Side-chain swaps in a nanobody against a bacterial toxin

The target is a bacterial toxin: MKPFHWNPTKNQQLITQRGLSFDEIVQAIAQGQLLDVIEHPNTEQYSHQKIFIVKIKDYVYLVPFVENESEIFLKTIIPSRKMKKKYLGG

The starting nanobody, numbered sequentially along its chain: QVQLQESGGGLVQAGGSLRLSCAASGSDIGNSNVGWYRQAPGKEREFVAAIFGGVITNYADSVKGRFTISRDNAKNTVYLQMNSLKPEDTAVYYCAVRRRFSNSNEYWGQGTQVTVSS

In silico complex, binder last:
């Protein structure tokens, strides 16, 4: 997989506000906790974005990203009850 | 329903190479998420590699740079090219296909034995 990058200020905001970092996302992906890769549902506004569906412990997170020829840029981390039900059980 | 058949396992010397195949029947897996997992005796099954949507690949750190997952949609088959094999790679290798979106519709193959001698 291409190298991962992100905005360091956004990463700090996620740590402070949600207790979760892009580093933890990358570790989860490396450990096989990437459940799916989907297109962004709002293709009119976010046509170049895809979303990693990532499991961390017993919860599911959406990680929107953009990709070019050399790198993957992570945008944010969104916890999702809906996707937890869809991917882990319900 | 999907049926999966792994092949390509066997005995190989350390430093050698093998290519595993996961051939699917009963349904087209071209848009499915396909993963390779392995289990050594007395250990938990562990992640090896996955291909998502035909373009995104993911590797366990222990195999990164040595193993390559690929897909041939014309043959409805996913491959695992394993280079620079080590005795620690000895395991039964399984492929698994996940249908997307709802609760997991996971389909597993029967596995193929890979044995790496020193």
């Amino acid at each position: 997989m291409k190298p991962f990058h992100w905005n360091p200020t956004k990463n700090q905001q996620l740590i402070t506000q949600r207790g979760l970092s892009f580093d933890e996302i990358v570790q989860a992906i490396a450990q096989g906790q990437l459940l799916d890769v989907i297109e962004h549902p709002n293709t009119e506004q976010y046509s170049h974005q895809k979303i990693f569906i990532v499991k961390i412990k017993d919860y599911v997170y959406l990680v929107p990203f953009v990709e070019n020829e050399s790198e993957i840029f992570l945008k944010t981390i969104i916890p999702s009850r809906k996707m937890k039900k869809k991917y882990l059980g319900g | 329903q999907v049926q999966l058949q792994e092949s390509g396992g066997g005995l190989v010397q350390a430093g050698g190479s093998l290519r595993l195949s996961c051939a699917a029947s009963g349904s087209d897996i071209g848009n499915s998420n396909v993963g390779w997992y392995r289990q050594a005796p007395g250990k938990e099954r562990e992640f090896v590699a996955a291909i998502f949507g035909g373009v995104i690949t993911n590797y366990a750190d222990s195999v990164k740079g040595r193993f390559t997952i690929s897909r041939d949609n014309a043959k409805n088959t996913v491959y695992l090219q394993m280079n620079s094999l080590k005795p620690e790679d000895t395991a039964v290798y399984y492929c698994a296909v996940r249908r997307r979106f709802s609760n997991s519709n996971e389909y597993w193959g029967q596995g193929t034995q890979v044995t790496v001698s020193s």

All structures and effects on binding described here are computed, not measured.

Variant 1. If N is swapped to S at position 58, in the binder's CDR2, binding to the target is expected to be poorer. Neither this variant nor the starting design docks reliably, so contacts cannot explain the difference. The starting sequence remains the working design.

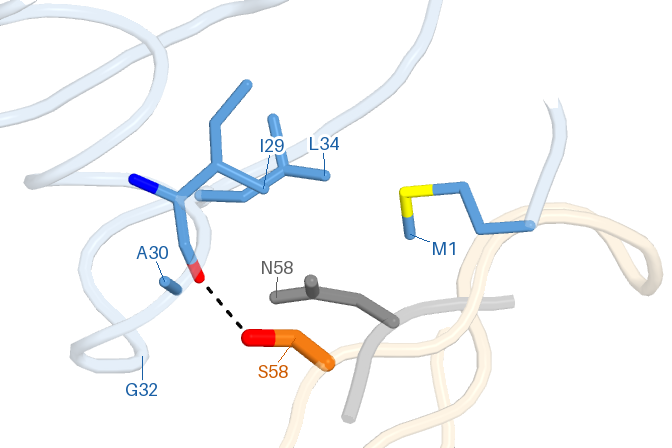
N to S at position 58 near target M1, I29, A30, G32 and L34, with the old side chain gray, the new one orange and target residues blue. Dashes in these pictures mark polar contacts in a single prediction; a bond that most other predictions lack is treated as absent in the text.

Variant 2. When S to D at position 102 is introduced in CDR3, the complex is predicted to be weaker. There is again no dependable binding geometry to interpret, and the swap is dropped.

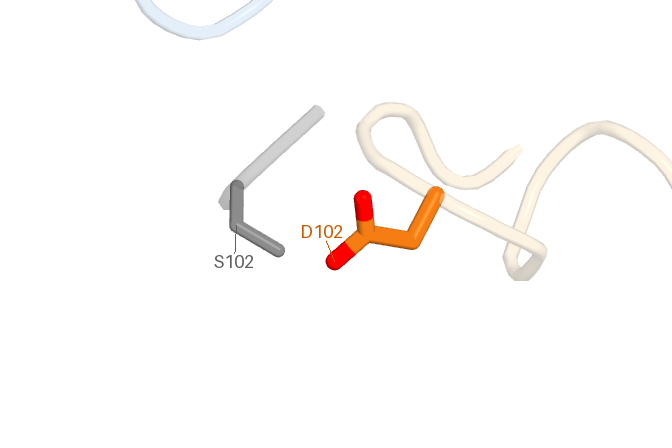
S to D at position 102, with the old binder laid onto the new pose.

Variant 3. As a result of S to Y at position 32 in CDR1 and F to G at position 101 in CDR3, a great deal of predicted affinity is gained. The binder now adopts a defined pose, in which its G101 backbone hydrogen-bonds to target D36 and its Y32 makes no lasting contact. Glycine may let the loop approach the aspartate, although the two swaps are not tested separately. Both enter the working design.

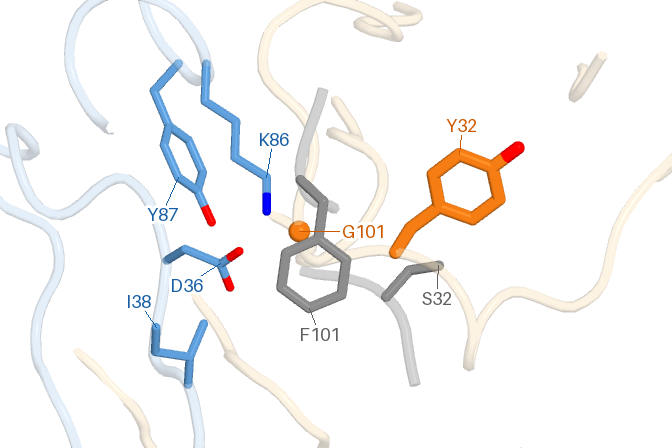
F to G at position 101 and S to Y at position 32, with target D36, I38, K86 and Y87.

Variant 4. The computed binding call for T to I at position 57 in CDR2 and G to P at position 101 is a large loss. Beforehand, binder T57 only grazes target M1, while G101 bonds to target D36; afterward, the binder cannot be placed reliably. Proline lacks a backbone NH and restricts the loop, which could break that bond, but the isoleucine may also contribute. Neither swap is kept.

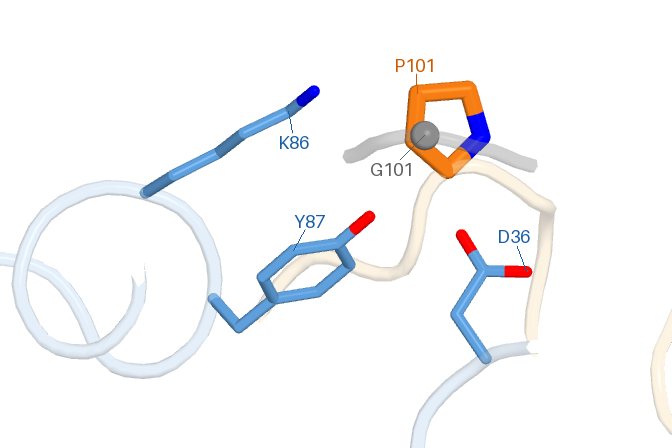
G to P at position 101, with target D36, K86 and Y87.

Variant 5. The variant with N to E at position 58 and S to T at position 102 is expected to show far weaker binding than the working design. Binder N58 rests against target M1 and I29 and hydrogen-bonds to the I29 backbone, while binder S102 skims target D36, K86 and Y87. With the swaps, the pose becomes uncertain. A carboxylate may be poorly suited to the nonpolar neighbors of position 58, though its effect is not isolated. Both swaps are discarded.

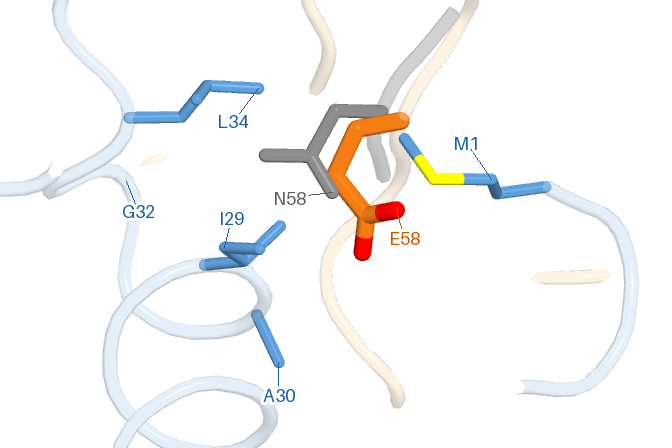
N to E at position 58, with target M1, I29, A30, G32 and L34.

Variant 6. If S is swapped to W at position 102, binding is predicted to be much poorer. The serine makes only glancing contacts, yet replacing it leaves no convincing docking arrangement. The bulky indole may crowd the target or reshape the loop next to binder G101. Serine stays.

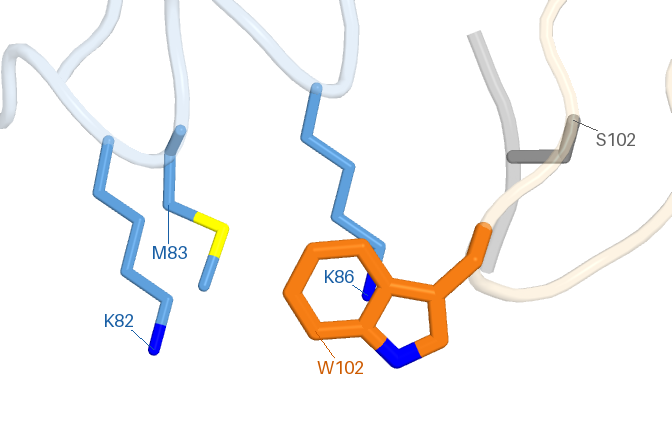
S to W at position 102, laid onto the earlier design's pose, with target K82, M83 and K86.

Variant 7. When V to G at position 55 in CDR2 and N to G at position 103 in CDR3 are introduced, the modelled complex is tighter. Position 55 has no persistent target contact in either form. Binder N103 lies against target K86 and hydrogen-bonds to its backbone, whereas G103 just brushes target K86 and Y87. Elsewhere, binder I56 gains packing against target F65. Added flexibility may let the loops settle more favorably, and the two glycines are carried forward together.

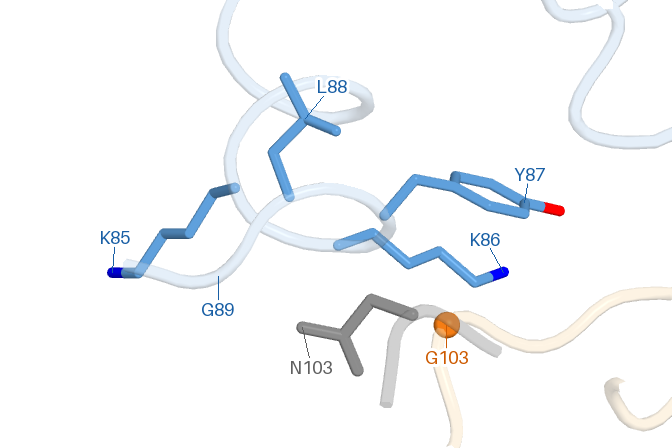
N to G at position 103, with target K85, K86, Y87, L88 and G89.

Variant 8. As a result of N to G at position 33 in CDR1 and R to A at position 98 in CDR3, much predicted affinity is lost. In the working design, binder N33 hydrogen-bonds to target D36, and binder R98 lightly meets target L35 and Y87. The variant has no well-defined pose. Losing a partner for the aspartate is a plausible cause, as is shortening the arginine. Neither swap is retained.

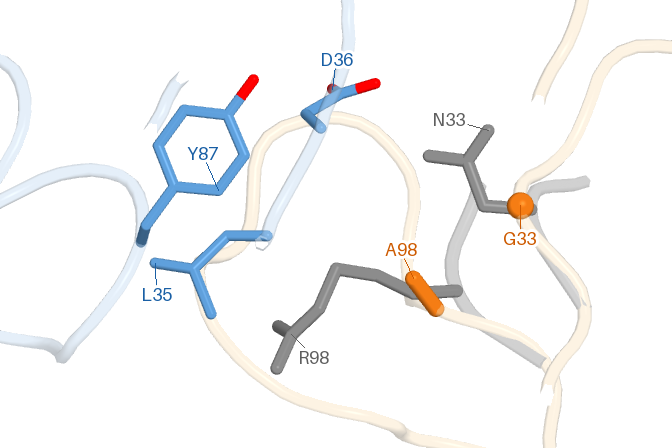
R to A at position 98 and N to G at position 33, laid onto the earlier design's pose, with target L35, D36 and Y87.

Variant 9. The computed binding call for N to V at position 58 is a gain. Valine gives up the hydrogen bond to the target I29 backbone but still sits against target M1 and I29. Binder framework residue F47 gains contact with target A30, while binder I56 loses contact with target V37. This nonpolar patch appears to reward hydrophobic packing over hydrogen bonding, consistent with the earlier serine and glutamate results. V58 joins the working design.

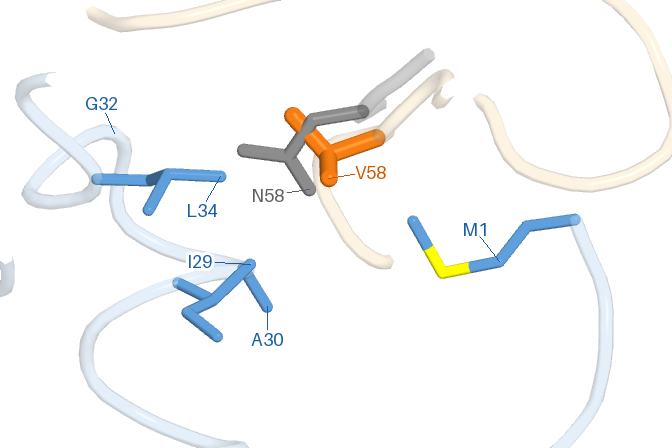
N to V at position 58, with target M1, I29, A30, G32 and L34.

Variant 10. The variant with T to S at position 57 is expected to bind on par with the working design. Both residues make only marginal contact with target M1, suggesting that the threonine methyl group contributes little. Threonine is retained.

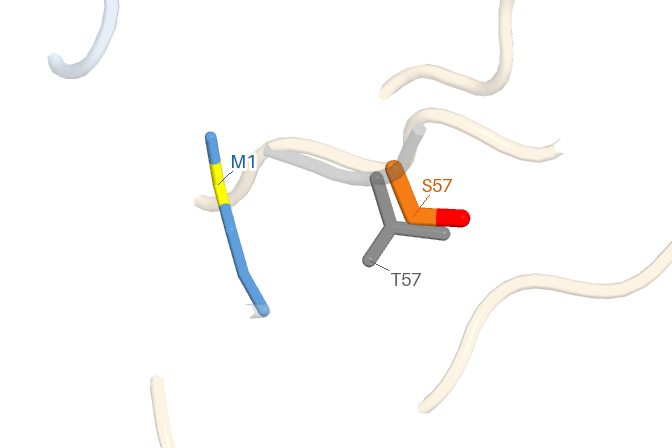
T to S at position 57, with target M1.

Variant 11. If I is swapped to R at position 56 in CDR2, binding is predicted to be comparable. Arginine preserves the packing against target M1 and F65 and adds a salt bridge to target E67, but it also brings its positive charge near target K50. Attraction and repulsion may roughly cancel. The working design keeps isoleucine.

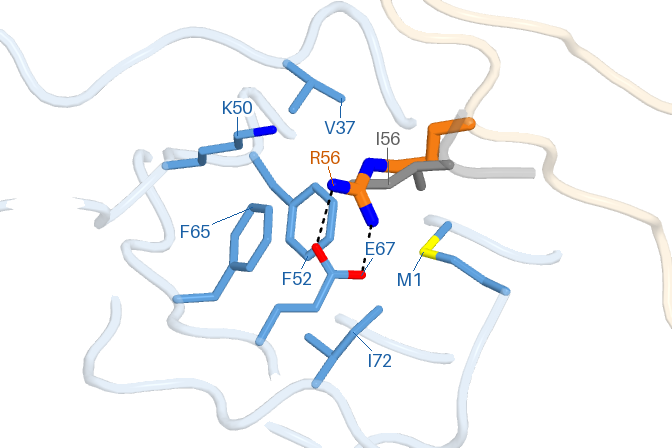
I to R at position 56, with target residues including M1, K50, F65 and E67.

Variant 12. When F to Y at position 52 is introduced in CDR2, the complex is predicted to be about as tight as before. Either ring lies across target L34, D36 and V37, and tyrosine adds a hydrogen bond to the L34 backbone. That bond may only repay the cost of removing water from the hydroxyl. The swap is not adopted.

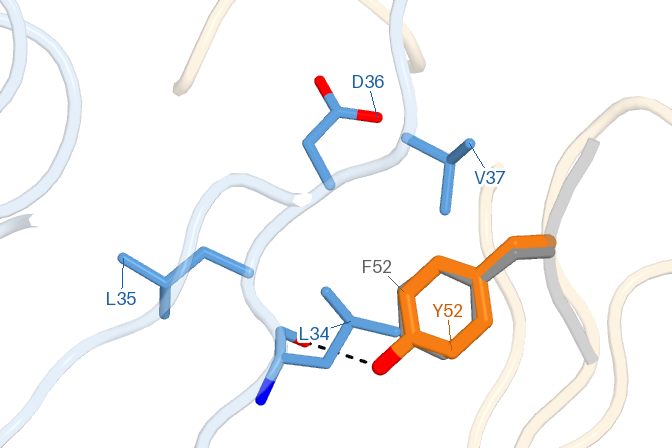
F to Y at binder position 52, with target L34, L35, D36 and V37.

Variant 13. As a result of S to D at position 102, predicted affinity is neither appreciably gained nor lost. Aspartate, like serine, only skims target D36, K86 and Y87, with no salt bridge to the lysine. The same swap is unfavorable in variant 2, so its effect seems to depend on the rest of the binder. Serine remains.

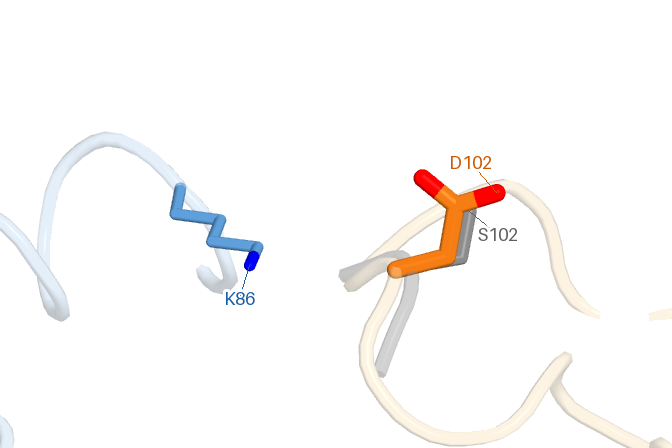
S to D at position 102, with target K86.

Variant 14. The computed binding call for G to I at position 53 in CDR2 is a gain. Neither residue holds a steady contact with the target, but packing appears between binder I56 and target V37, binder V58 and target L34, and binder Y59 and target M1. A backbone hydrogen bond from binder G101 to target K86 is lost. Isoleucine probably acts indirectly, perhaps by favoring a loop shape that presents its neighbors better. It is carried forward.

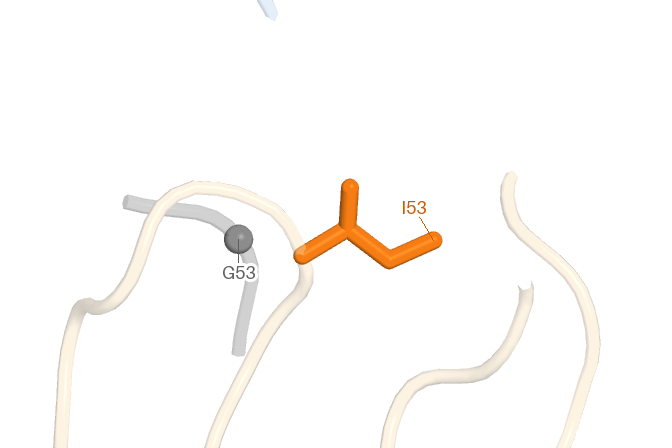
G to I at position 53, with no target residue near enough to draw.

Variant 15. The variant with N to F at position 33 and R to Q at position 100 in CDR3 is predicted to show weaker binding than the working design. Binder F33 loses the asparagine's hydrogen bond to target D36 and finds no stable replacement. Where binder R100 only grazes target D36 and V37, Q100 packs against D36 and hydrogen-bonds to it and to the V37 backbone. Binder I56 gains contact with target F52, but binder V58 parts from target L34, and framework K64 from target M1. The new contacts apparently fail to offset those lost, though neither swap can be judged alone. Both are dropped.

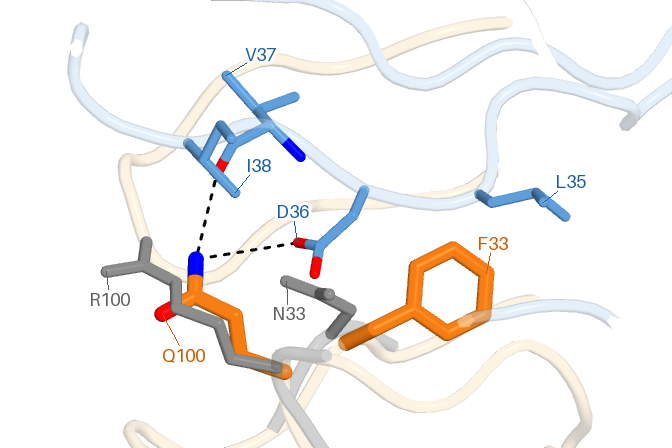
R to Q at position 100 and N to F at position 33, with target L35, D36, V37 and I38.

Variant 16. If R to E at position 98 and S to T at position 102 are made together, binding is expected to be much poorer. Binder R98 by now hydrogen-bonds to the backbone of target L34 and L35 and rests on L35, while binder S102 brushes target L35 and Y87. The variant no longer docks convincingly. Glutamate cannot donate those bonds and may be repelled by target D36, although the threonine could share responsibility. Neither swap is kept.

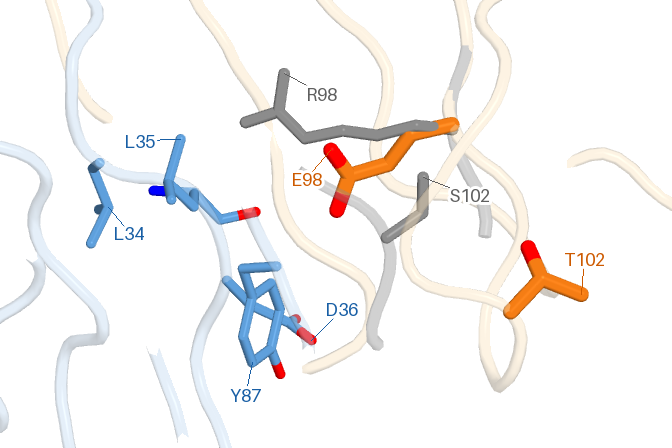
R to E at position 98 and S to T at position 102, laid onto the earlier design's pose, with target L34, L35, D36 and Y87.

The best design overall is variant 14, which is predicted to bind far better than the start and has a confidently modelled interface. It carries S to Y at position 32, G to I at 53, V to G at 55, N to V at 58, F to G at 101 and N to G at 103.

Its sequence is: QVQLQESGGGLVQAGGSLRLSCAASGSDIGNYNVGWYRQAPGKEREFVAAIFIGGITVYADSVKGRFTISRDNAKNTVYLQMNSLKPEDTAVYYCAVRRRGSGSNEYWGQGTQVTVSS

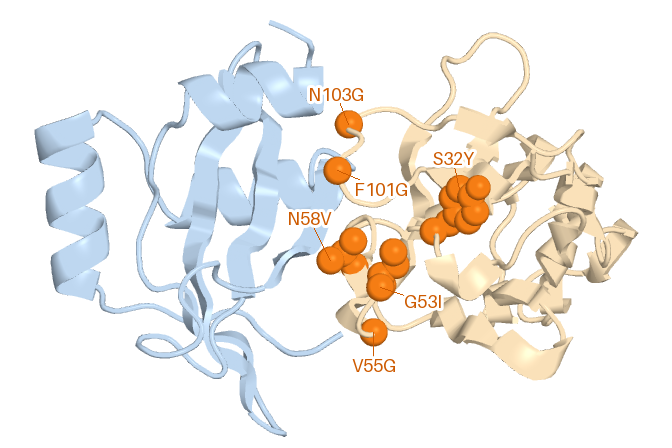
The whole final complex, with the target pale blue, the binder pale orange and side chains that differ from the start as orange spheres.

The predictions favor a binder that covers the target's nonpolar surface with hydrophobic side chains. This means an aromatic ring at position 52 over target L34, D36 and V37, isoleucine at 56 against target V37 and F65 (arginine does about as well), and valine at 58 against target M1, I29 and L34. Binder F47 extends the surface over target A30 to G32, and binder Y59 and K64 lie against target M1. The favored polar contacts are hydrogen bonds from binder N33 and the G101 backbone to target D36, and from binder R98 to the target backbone at L34 and L35.

Loop shape also seems to matter, since the predictions favor isoleucine at 53 and the glycine pair at 55 and 103 despite little direct contact. They disfavor tryptophan at 102 and, in the starting design, serine at 58. With less certainty, because these swaps come paired with others, they also argue against proline at 101, glutamate at 58, and replacing N33 or R98 with side chains that cannot donate hydrogen bonds.